The target is a DUF3718 domain-containing protein from Gammaproteobacteria.

Target sequence: MNIPKNRAARNLLLVAATCSLLMACNSSTQDEQLAWINDWDSFARYEQKMEMLNNCFKQANVRSMSEEMSAKQQRTFNSCELNSIVEIAEDEGIYLDAELLQANIIQL

Starting minibinder sequence: MEDIKEDLKRMKKKFLKFVEKNLEEEEVEEAKNILKEFEEGKTNAEEAIKKLKEFVVKVKGKLPPKKRYNLSRLQFILIFLIEQYELEKSQ

Co-folded model of the target and the binder:
């Protein structure tokens, strides 16, 4: 690990890391999560959702959107989709519970 | 072009299979007619996509949440392939 040579630059890095951890501890109400999930499932998200789906097909090594996936490919695709949705929601300030996701979007 | 056309054909089959398994005969016939009209050239891509969107909005509430999401995913992929097919055909 390349640690900055002077104390001021190192301390600035430590403060930035601490602030990031504190922001990542936020939570969202069930109502906020369900509202976001409903919006994510809307056609207003078409381009963003298609970009995510294309990426997850690629990660699962699936050549065609229409082909059947093996059990392993399906698990990889589902994990990719779940992780992508969680990341997108967090970028928008919504923190999704795993149980809520599994009940409403993805079966792992 | 041939890859997109084959993907569209397979995705149509998956979509209709889902509809047949989860919805009533009237809704199955509606979905079949939307896709048939597009394939026969009676509707263009824009018209077919509009009808698919209206169809899914109408029937989505009849499904449990996980099946709603599955239907939406199938619809989004199907619409994407319809657009790609029409785009490549027009080039």
């Amino acid at each position: 690990m390349n640690i900055p040579k002077n104390r001021a630059a190192r301390n600035l890095l430590l403060v930035a890391a601490t602030c990031s951890l504190l922001m990542a501890c936020n939570s969202s109400t069930q109502d906020e999560q369900l509202a976001w999930i409903n919006d994510w499932d809307s056609f207003a998200r078409y381009e963003q959702k298609m970009e995510m789906l294309n990426n997850c097909f690629k990660q699962a090594n699936v050549r065609s959107m229409s082909e059947e996936m093996s059990a392993k490919q399906q698990r990889t695709f589902n994990s990719c989709e779940l992780n992508s949705i969680v990341e997108i929601a967090e970028d928008e300030g919504i923190y999704l519970d795993a149980e809520l996701l599994q009940a409403n979007i993805i079966q792992l | 072009m041939e890859d997109i056309k084959e993907d569209l054909k397979r995705m149509k089959k998956k979509f209709l299979k889902f509809v047949e398994k989860n919805l009533e005969e009237e809704e199955v016939e509606e979905a079949k007619n939307i896709l048939k009209e597009f394939e026969e050239g009676k509707t263009n891509a824009e018209e077919a996509i509009k009808k698919l969107k209206e169809f899914v909005v109408k029937v989505k509430g009849k499904l449990p949440p996980k099946k709603r999401y599955n239907l939406s995913r199938l619809q989004f992929i199907l619409i994407f392939l319809i657009e790609q097919y029409e785009l490549e055909k027009s080039q």

All structures and binding outcomes here are computed predictions, and none has been measured in an experiment.

What happens when the starting binder takes two mutations, Lys53 to Phe and Arg73 to Ile? Lys53, in helix 3, rests against target Phe43, while Arg73, in helix 4, touches target Leu53 and forms a salt bridge with target Glu81.

The pair is predicted to destabilize the complex severely, leaving no reliable binding pose. Depriving target Glu81 of a polar partner may contribute, but either mutation could be responsible.

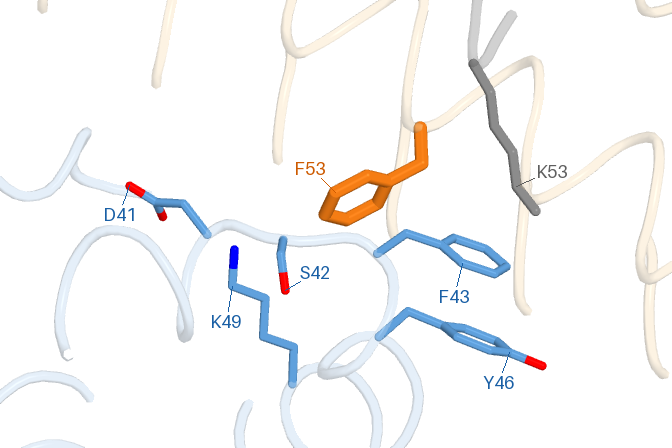
Lys53 to Phe near target Phe43 and Tyr46, with the old side chain gray, the new one orange and target residues blue. The close-ups each come from a single predicted structure, whose polar contacts are dashed; a bond that most other predictions lack is treated as absent in the text.

How does the binder fare with Arg10 to Asn and Lys17 to Arg, both in helix 1? Arg10 lies against target Ser66, and Lys17 has no lasting target contact.

This variant is predicted to stabilize the complex and becomes the current lead. Asn10 still touches target Ser66 and Arg17 finds no regular partner, so the contacts do not explain the gain.

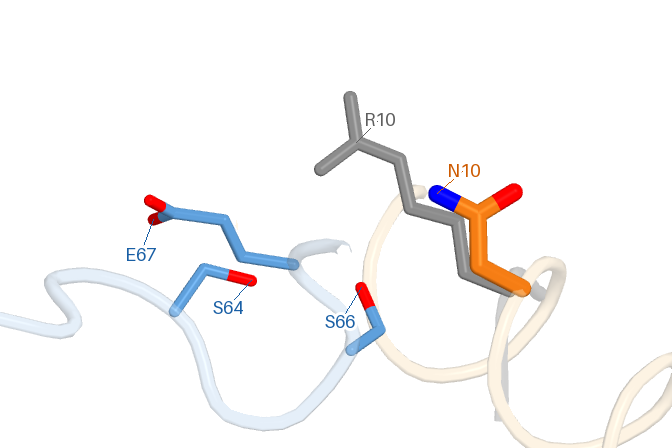
Arg10 to Asn beside target Ser64, Ser66 and Glu67.

Binder Ile79, in helix 4, sits against target Phe43 and Tyr46. What follows from mutating Ile79 to Tyr?

A large destabilization is predicted, and the binder can no longer be placed with confidence. Tyrosine is probably too bulky for the space that isoleucine fills beside the two target rings.

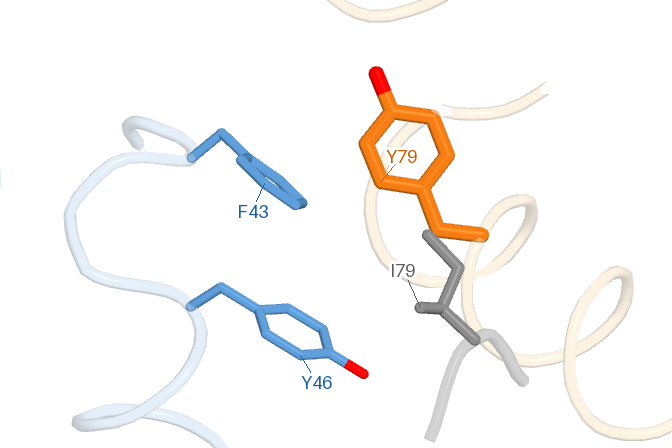
Ile79 to Tyr with target Phe43 and Tyr46.

What is the effect of Tyr69 to Ile? This helix 4 tyrosine touches target Trp40, Glu81 and Ile105, and hydrogen bonds to that glutamate.

The mutation is predicted to destabilize the complex greatly, and no convincing pose emerges. Isoleucine offers hydrophobic surface but has no side-chain donor, which suggests that the bond to target Glu81 matters.

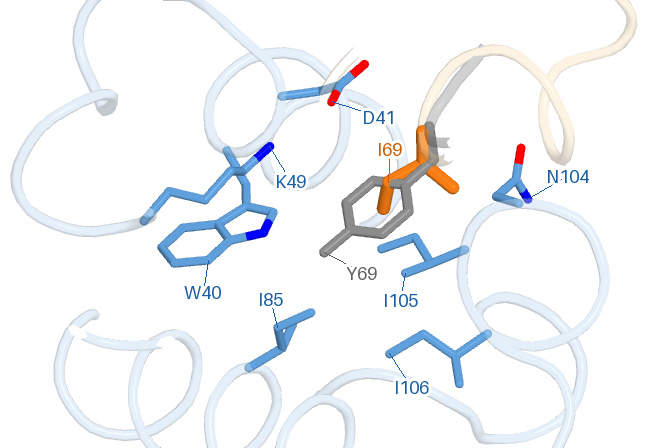
Tyr69 to Ile, overlaid on the earlier pose, near target Trp40, Lys49 and Ile105.

What about Ile79 to Gln, at the binder position that meets target Phe43 and Tyr46?

The complex is predicted to be far less stable, with no dependable arrangement of the partners. Glutamine is flexible and polar, so its result and tyrosine's together point to a need for a compact hydrophobic side chain.

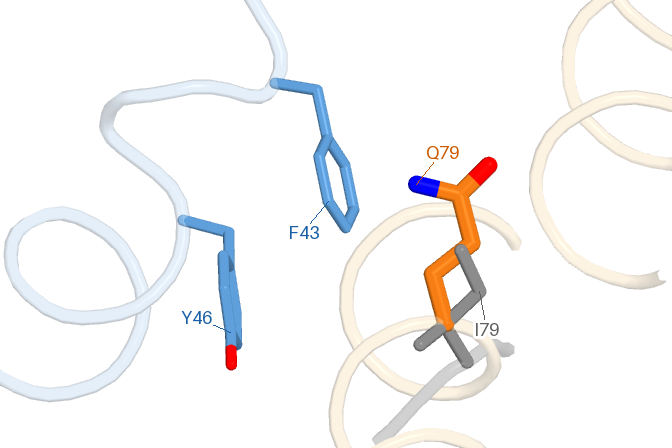
Ile79 to Gln with target Phe43 and Tyr46.

Ser72, in binder helix 4, hydrogen bonds to both the backbone and the side chain of target Asp41. What does Ser72 to Asp do?

It is predicted to destabilize the complex sharply, leaving the pose uncertain. The likely cause is repulsion between two neighboring carboxylates.

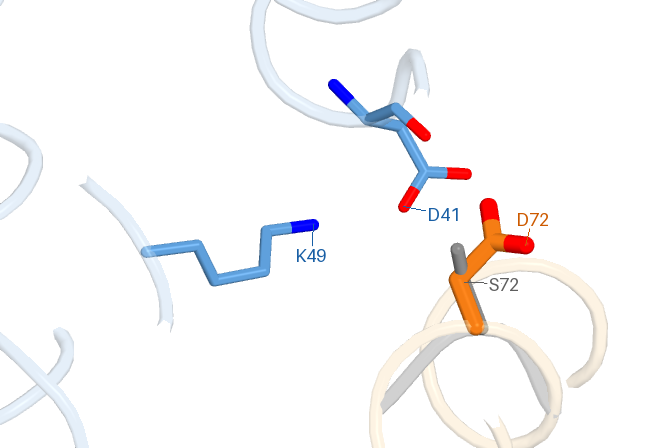
Ser72 to Asp, overlaid on the earlier pose, with target Asp41 and Lys49.

How does the complex respond to Lys66 to Phe with Ile77 to Pro, both in binder helix 4? Lys66 bonds to the backbone of target Gln102 and touches target Ala103, while Ile77 nestles among target Leu53, Phe57 and Met65.

Strong destabilization is predicted, with no credible pose. Proline lacks the backbone NH that a helix needs and may distort this one, although its effect cannot be separated from that of Phe66.

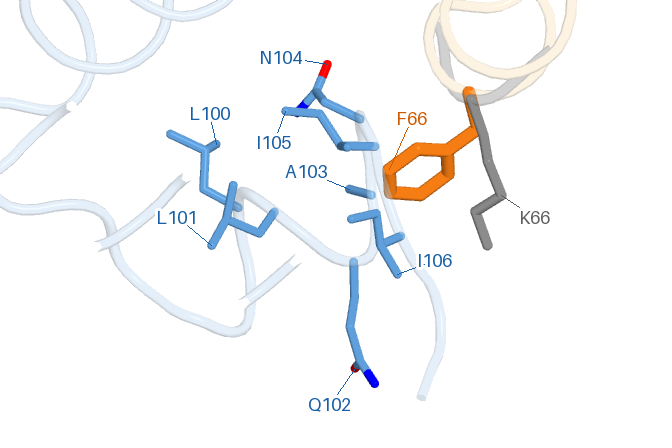
Lys66 to Phe, overlaid on the earlier pose, near target Gln102, Ala103 and Asn104.

What comes of pairing Phe76 to Met with Glu83 to Val in the same helix? Phe76 contacts target Ser42, Phe43, Tyr46 and Lys49, and Glu83 hydrogen bonds to target Tyr46.

Together they are predicted to destabilize the complex heavily, and the binder finds no clear placement. Losing a flat ring, a hydrogen bond acceptor or both could account for this.

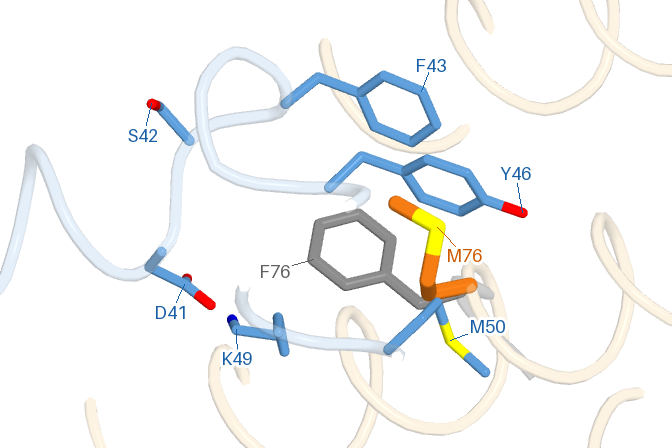
Phe76 to Met, overlaid on the earlier pose, among target Phe43, Tyr46 and Lys49.

What if the binder carries Met11 to Ser and Tyr69 to Val? Met11, in helix 1, leans on target Ser66, while Tyr69 bonds to target Glu81 and touches target Trp40 and Ile105.

The prediction is a much less stable complex without a trustworthy pose. Valine, like isoleucine, cannot bond to the glutamate, and shortening Met11 may add to the cost.

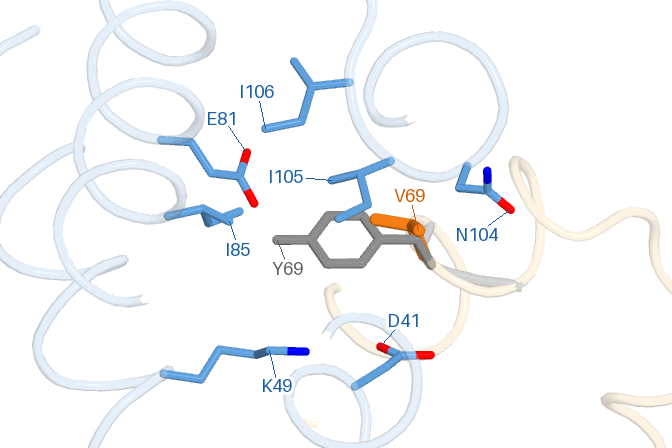
Tyr69 to Val, overlaid on the earlier pose, near target Lys49, Glu81 and Ile105.

Binder Arg73 touches target Leu53 and pairs its charge with target Glu81. What results from Arg73 to Asn?

The mutation is predicted to stabilize the complex and joins the current lead. Asn73 keeps the leucine contact and hydrogen bonds to target Lys49 and Glu81. An amide both donates and accepts, so it plausibly suits this oppositely charged pair better than arginine, whose positive charge may repel the lysine.

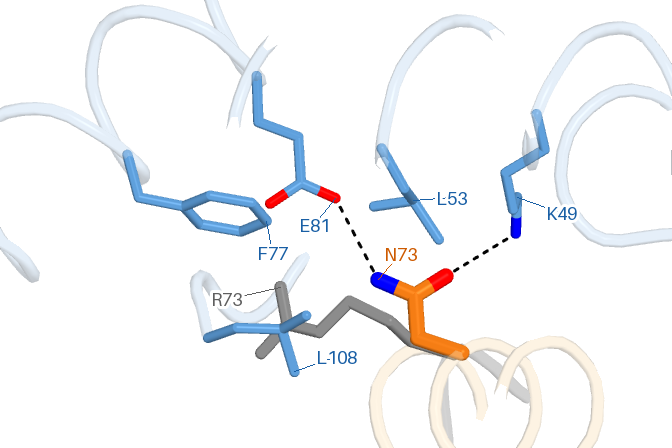
Arg73 to Asn with target Lys49, Leu53 and Glu81.

How do Tyr69 to Trp and Ile79 to Ser perform together? In the current lead, Tyr69 bonds to target Glu81 and touches target Ile105, and Ile79 meets target Phe43 and Tyr46.

They are predicted to destabilize the complex greatly, with no reliable pose to inspect. Tryptophan's donor may be poorly placed for the glutamate, and serine gives up hydrophobic surface, but their shares of the loss are unknown.

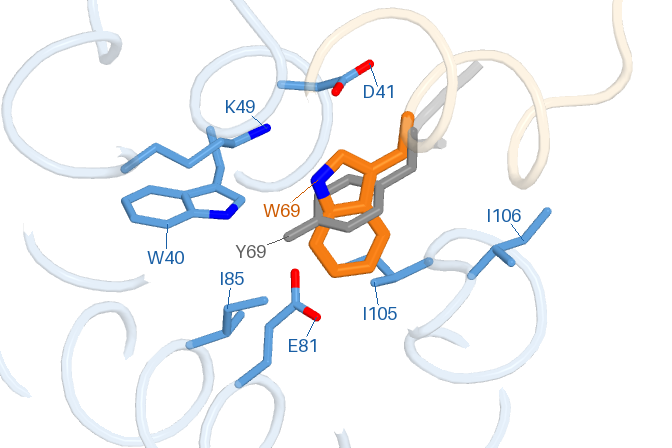
Tyr69 to Trp, overlaid on the earlier pose, near target Trp40, Glu81 and Ile105.

The ring of binder Phe76 lies against target Phe43, Tyr46 and Lys49. What does Phe76 to His bring?

A more stable complex is predicted, so His76 is carried forward. It touches the same three residues. Elsewhere, binder Tyr69 gains contact with target Ile85, while target Asp41 loses its salt bridge to binder Lys60 and trades a hydrogen bond with binder Ser72 for simple contact. A smaller, more polar ring may suit this partly charged site, though the contacts do not settle the reason.

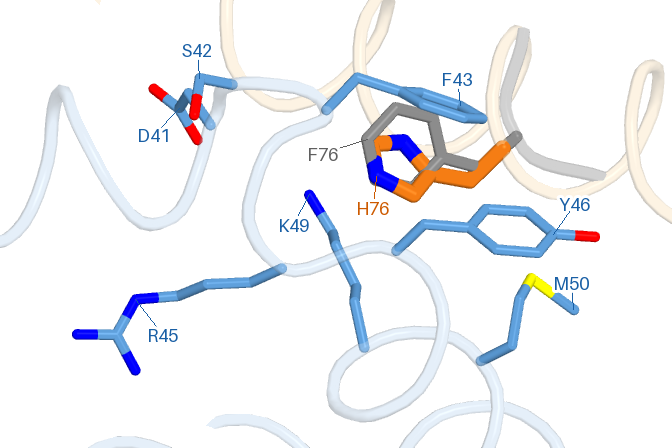
Phe76 to His among target Phe43, Tyr46 and Lys49.

What happens with Pro65 to Val, early in binder helix 4, where the proline touches target Asn104?

This variant is predicted to destabilize the complex and is dropped. Val65 keeps the contact and binder Tyr69 now touches target Lys49, but binder Lys66 loses its bond to the backbone of target Gln102. Proline's rigidity may help position this end of the helix.

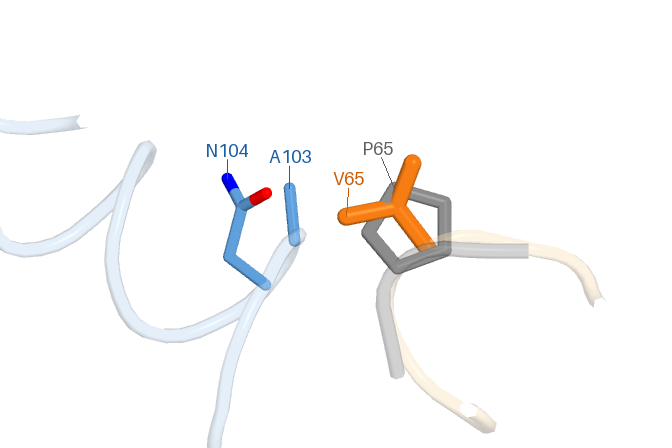
Pro65 to Val beside target Ala103 and Asn104.

Where do Tyr69 to Leu and Glu83 to Pro leave the binder? Tyr69 bonds to target Glu81 and touches target Ile85 and Ile105, and Glu83 bonds to target Tyr46.

Severe destabilization is predicted, and the pose is unresolved. Neither new side chain can make the old hydrogen bond, and proline may also disturb the helix, so both are plausible causes.

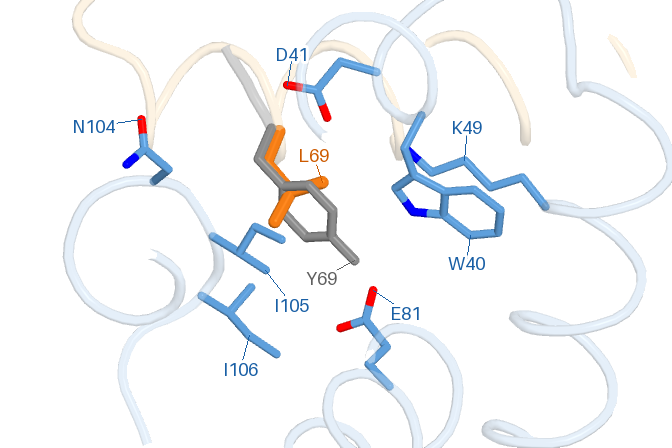
Tyr69 to Leu, overlaid on the earlier pose, near target Lys49, Glu81 and Ile105.

What is the result of Lys66 to Ser with Tyr69 to Asn? Binder Lys66 bonds to target Gln107 and the backbone of target Gln102, and touches target Ala103 and Asn104. Binder Tyr69 bonds to target Glu81 and touches target Ile85 and Ile105.

The pair is predicted to stabilize the complex, and both mutations enter the current lead. Binder Ser66 makes a backbone-to-backbone hydrogen bond with target Ala103, while Asn69 bonds to target Lys49 and Glu81 and still touches target Ile105. Binder Lys14 gains a bond to the backbone of target Glu67, binder Asn10 loses one to target Ser66, and binder Ile79 parts from target Tyr46. Neither mutation can be credited alone, but Asn69 fits the idea that well-placed hydrogen bonding matters more here than a ring.

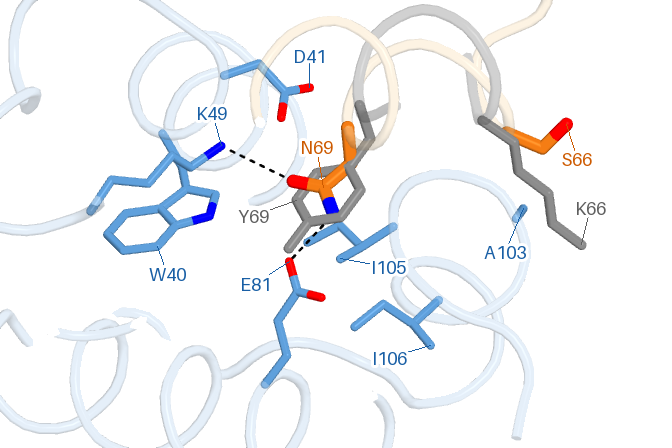
Tyr69 to Asn and Lys66 to Ser with target Lys49, Glu81, Ala103 and Ile105.

How do Glu2 to Leu, in binder helix 1, and Leu35 to Ile, in helix 2, affect the complex? Neither original residue touches the target consistently.

Predicted stability is about the same, and the current lead stays. Leu2 reaches target Ser64, while Ile35 has no regular partner. Target Ser66 gains a hydrogen bond with binder Asn10 but loses its packing against binder Asp7, so these small shifts may cancel.

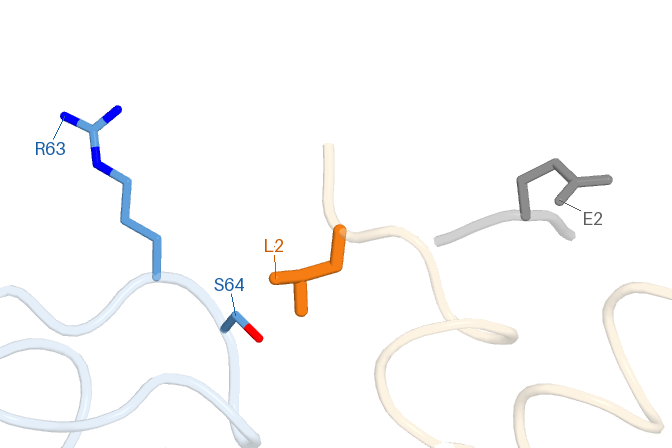
Glu2 to Leu near target Arg63 and Ser64, with the old binder overlaid on the new pose.

Phe80, in binder helix 4, presses against target Met50 and Met65. What does Phe80 to Tyr do?

It is predicted to leave stability essentially unchanged and is not retained. Tyr80 meets both methionines, and binder Asn10 gains a bond to target Ser66. The ring appears to do the work, with the hydroxyl merely tolerated.

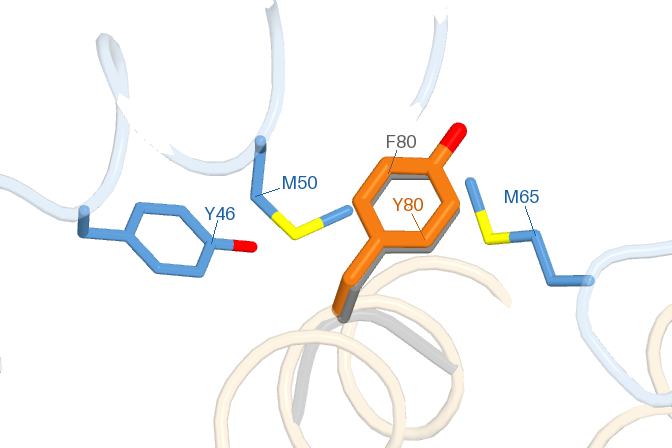
Phe80 to Tyr with target Tyr46, Met50 and Met65.

What follows from Lys14 to Ser in binder helix 1, where the lysine hydrogen bonds to the backbone of target Ser66 and Glu67?

The mutation is predicted to destabilize the complex drastically, and no convincing pose remains. Serine is probably too short to reach the backbone carbonyls of this target loop.

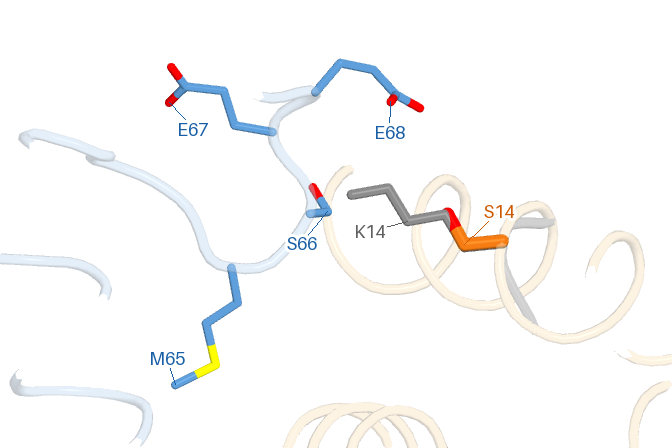
Lys14 to Ser, overlaid on the earlier pose, near target Ser66, Glu67 and Glu68.

The best design overall combines Arg10 to Asn, Lys17 to Arg, Lys66 to Ser, Tyr69 to Asn, Arg73 to Asn and Phe76 to His. Its complex is predicted to be far more stable than the starting one, with a confidently modelled interface in which binder Arg17 now forms a salt bridge with target Glu68.

Final binder sequence: MEDIKEDLKNMKKKFLRFVEKNLEEEEVEEAKNILKEFEEGKTNAEEAIKKLKEFVVKVKGKLPPSKRNNLSNLQHILIFLIEQYELEKSQ

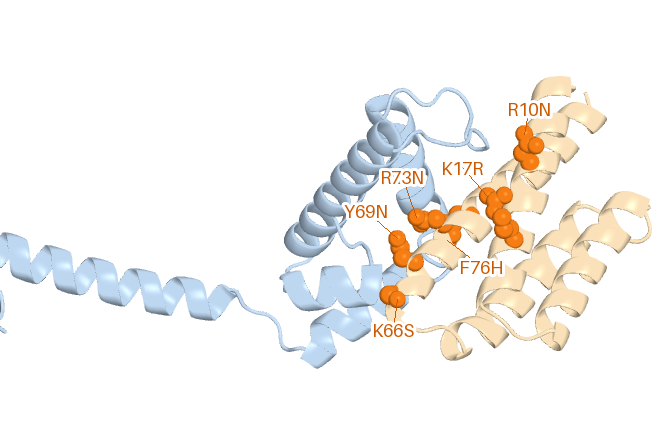
The whole final complex, with the target pale blue, the binder pale orange and side chains that differ from the start as orange spheres.

Against this target, the predictions favor a binder whose helix 4 combines short polar side chains with hydrophobic packing. Asparagines at binder positions 69 and 73 each bond to target Lys49 and Glu81, and serine at 72 sits beside target Asp41. Position 76 favors histidine over phenylalanine against target Phe43, Tyr46 and Lys49. Isoleucine suits 79, next to target Phe43, and either phenylalanine or tyrosine at 80 covers target Met50 and Met65. Binder Ile77, on target Leu53, Phe57 and Met65, and binder Glu83, bonded to target Tyr46, look worth keeping, though neither is mutated alone. Proline is preferred to valine at 65, and in helix 1 the long Lys14 holds the target's loop backbone.

The predictions disfavor purely aliphatic residues at binder position 69, a negative charge at 72, bulky or polar residues at 79 and a short side chain at 14. On the weaker evidence of paired mutations, they also argue against proline at 77 or 83.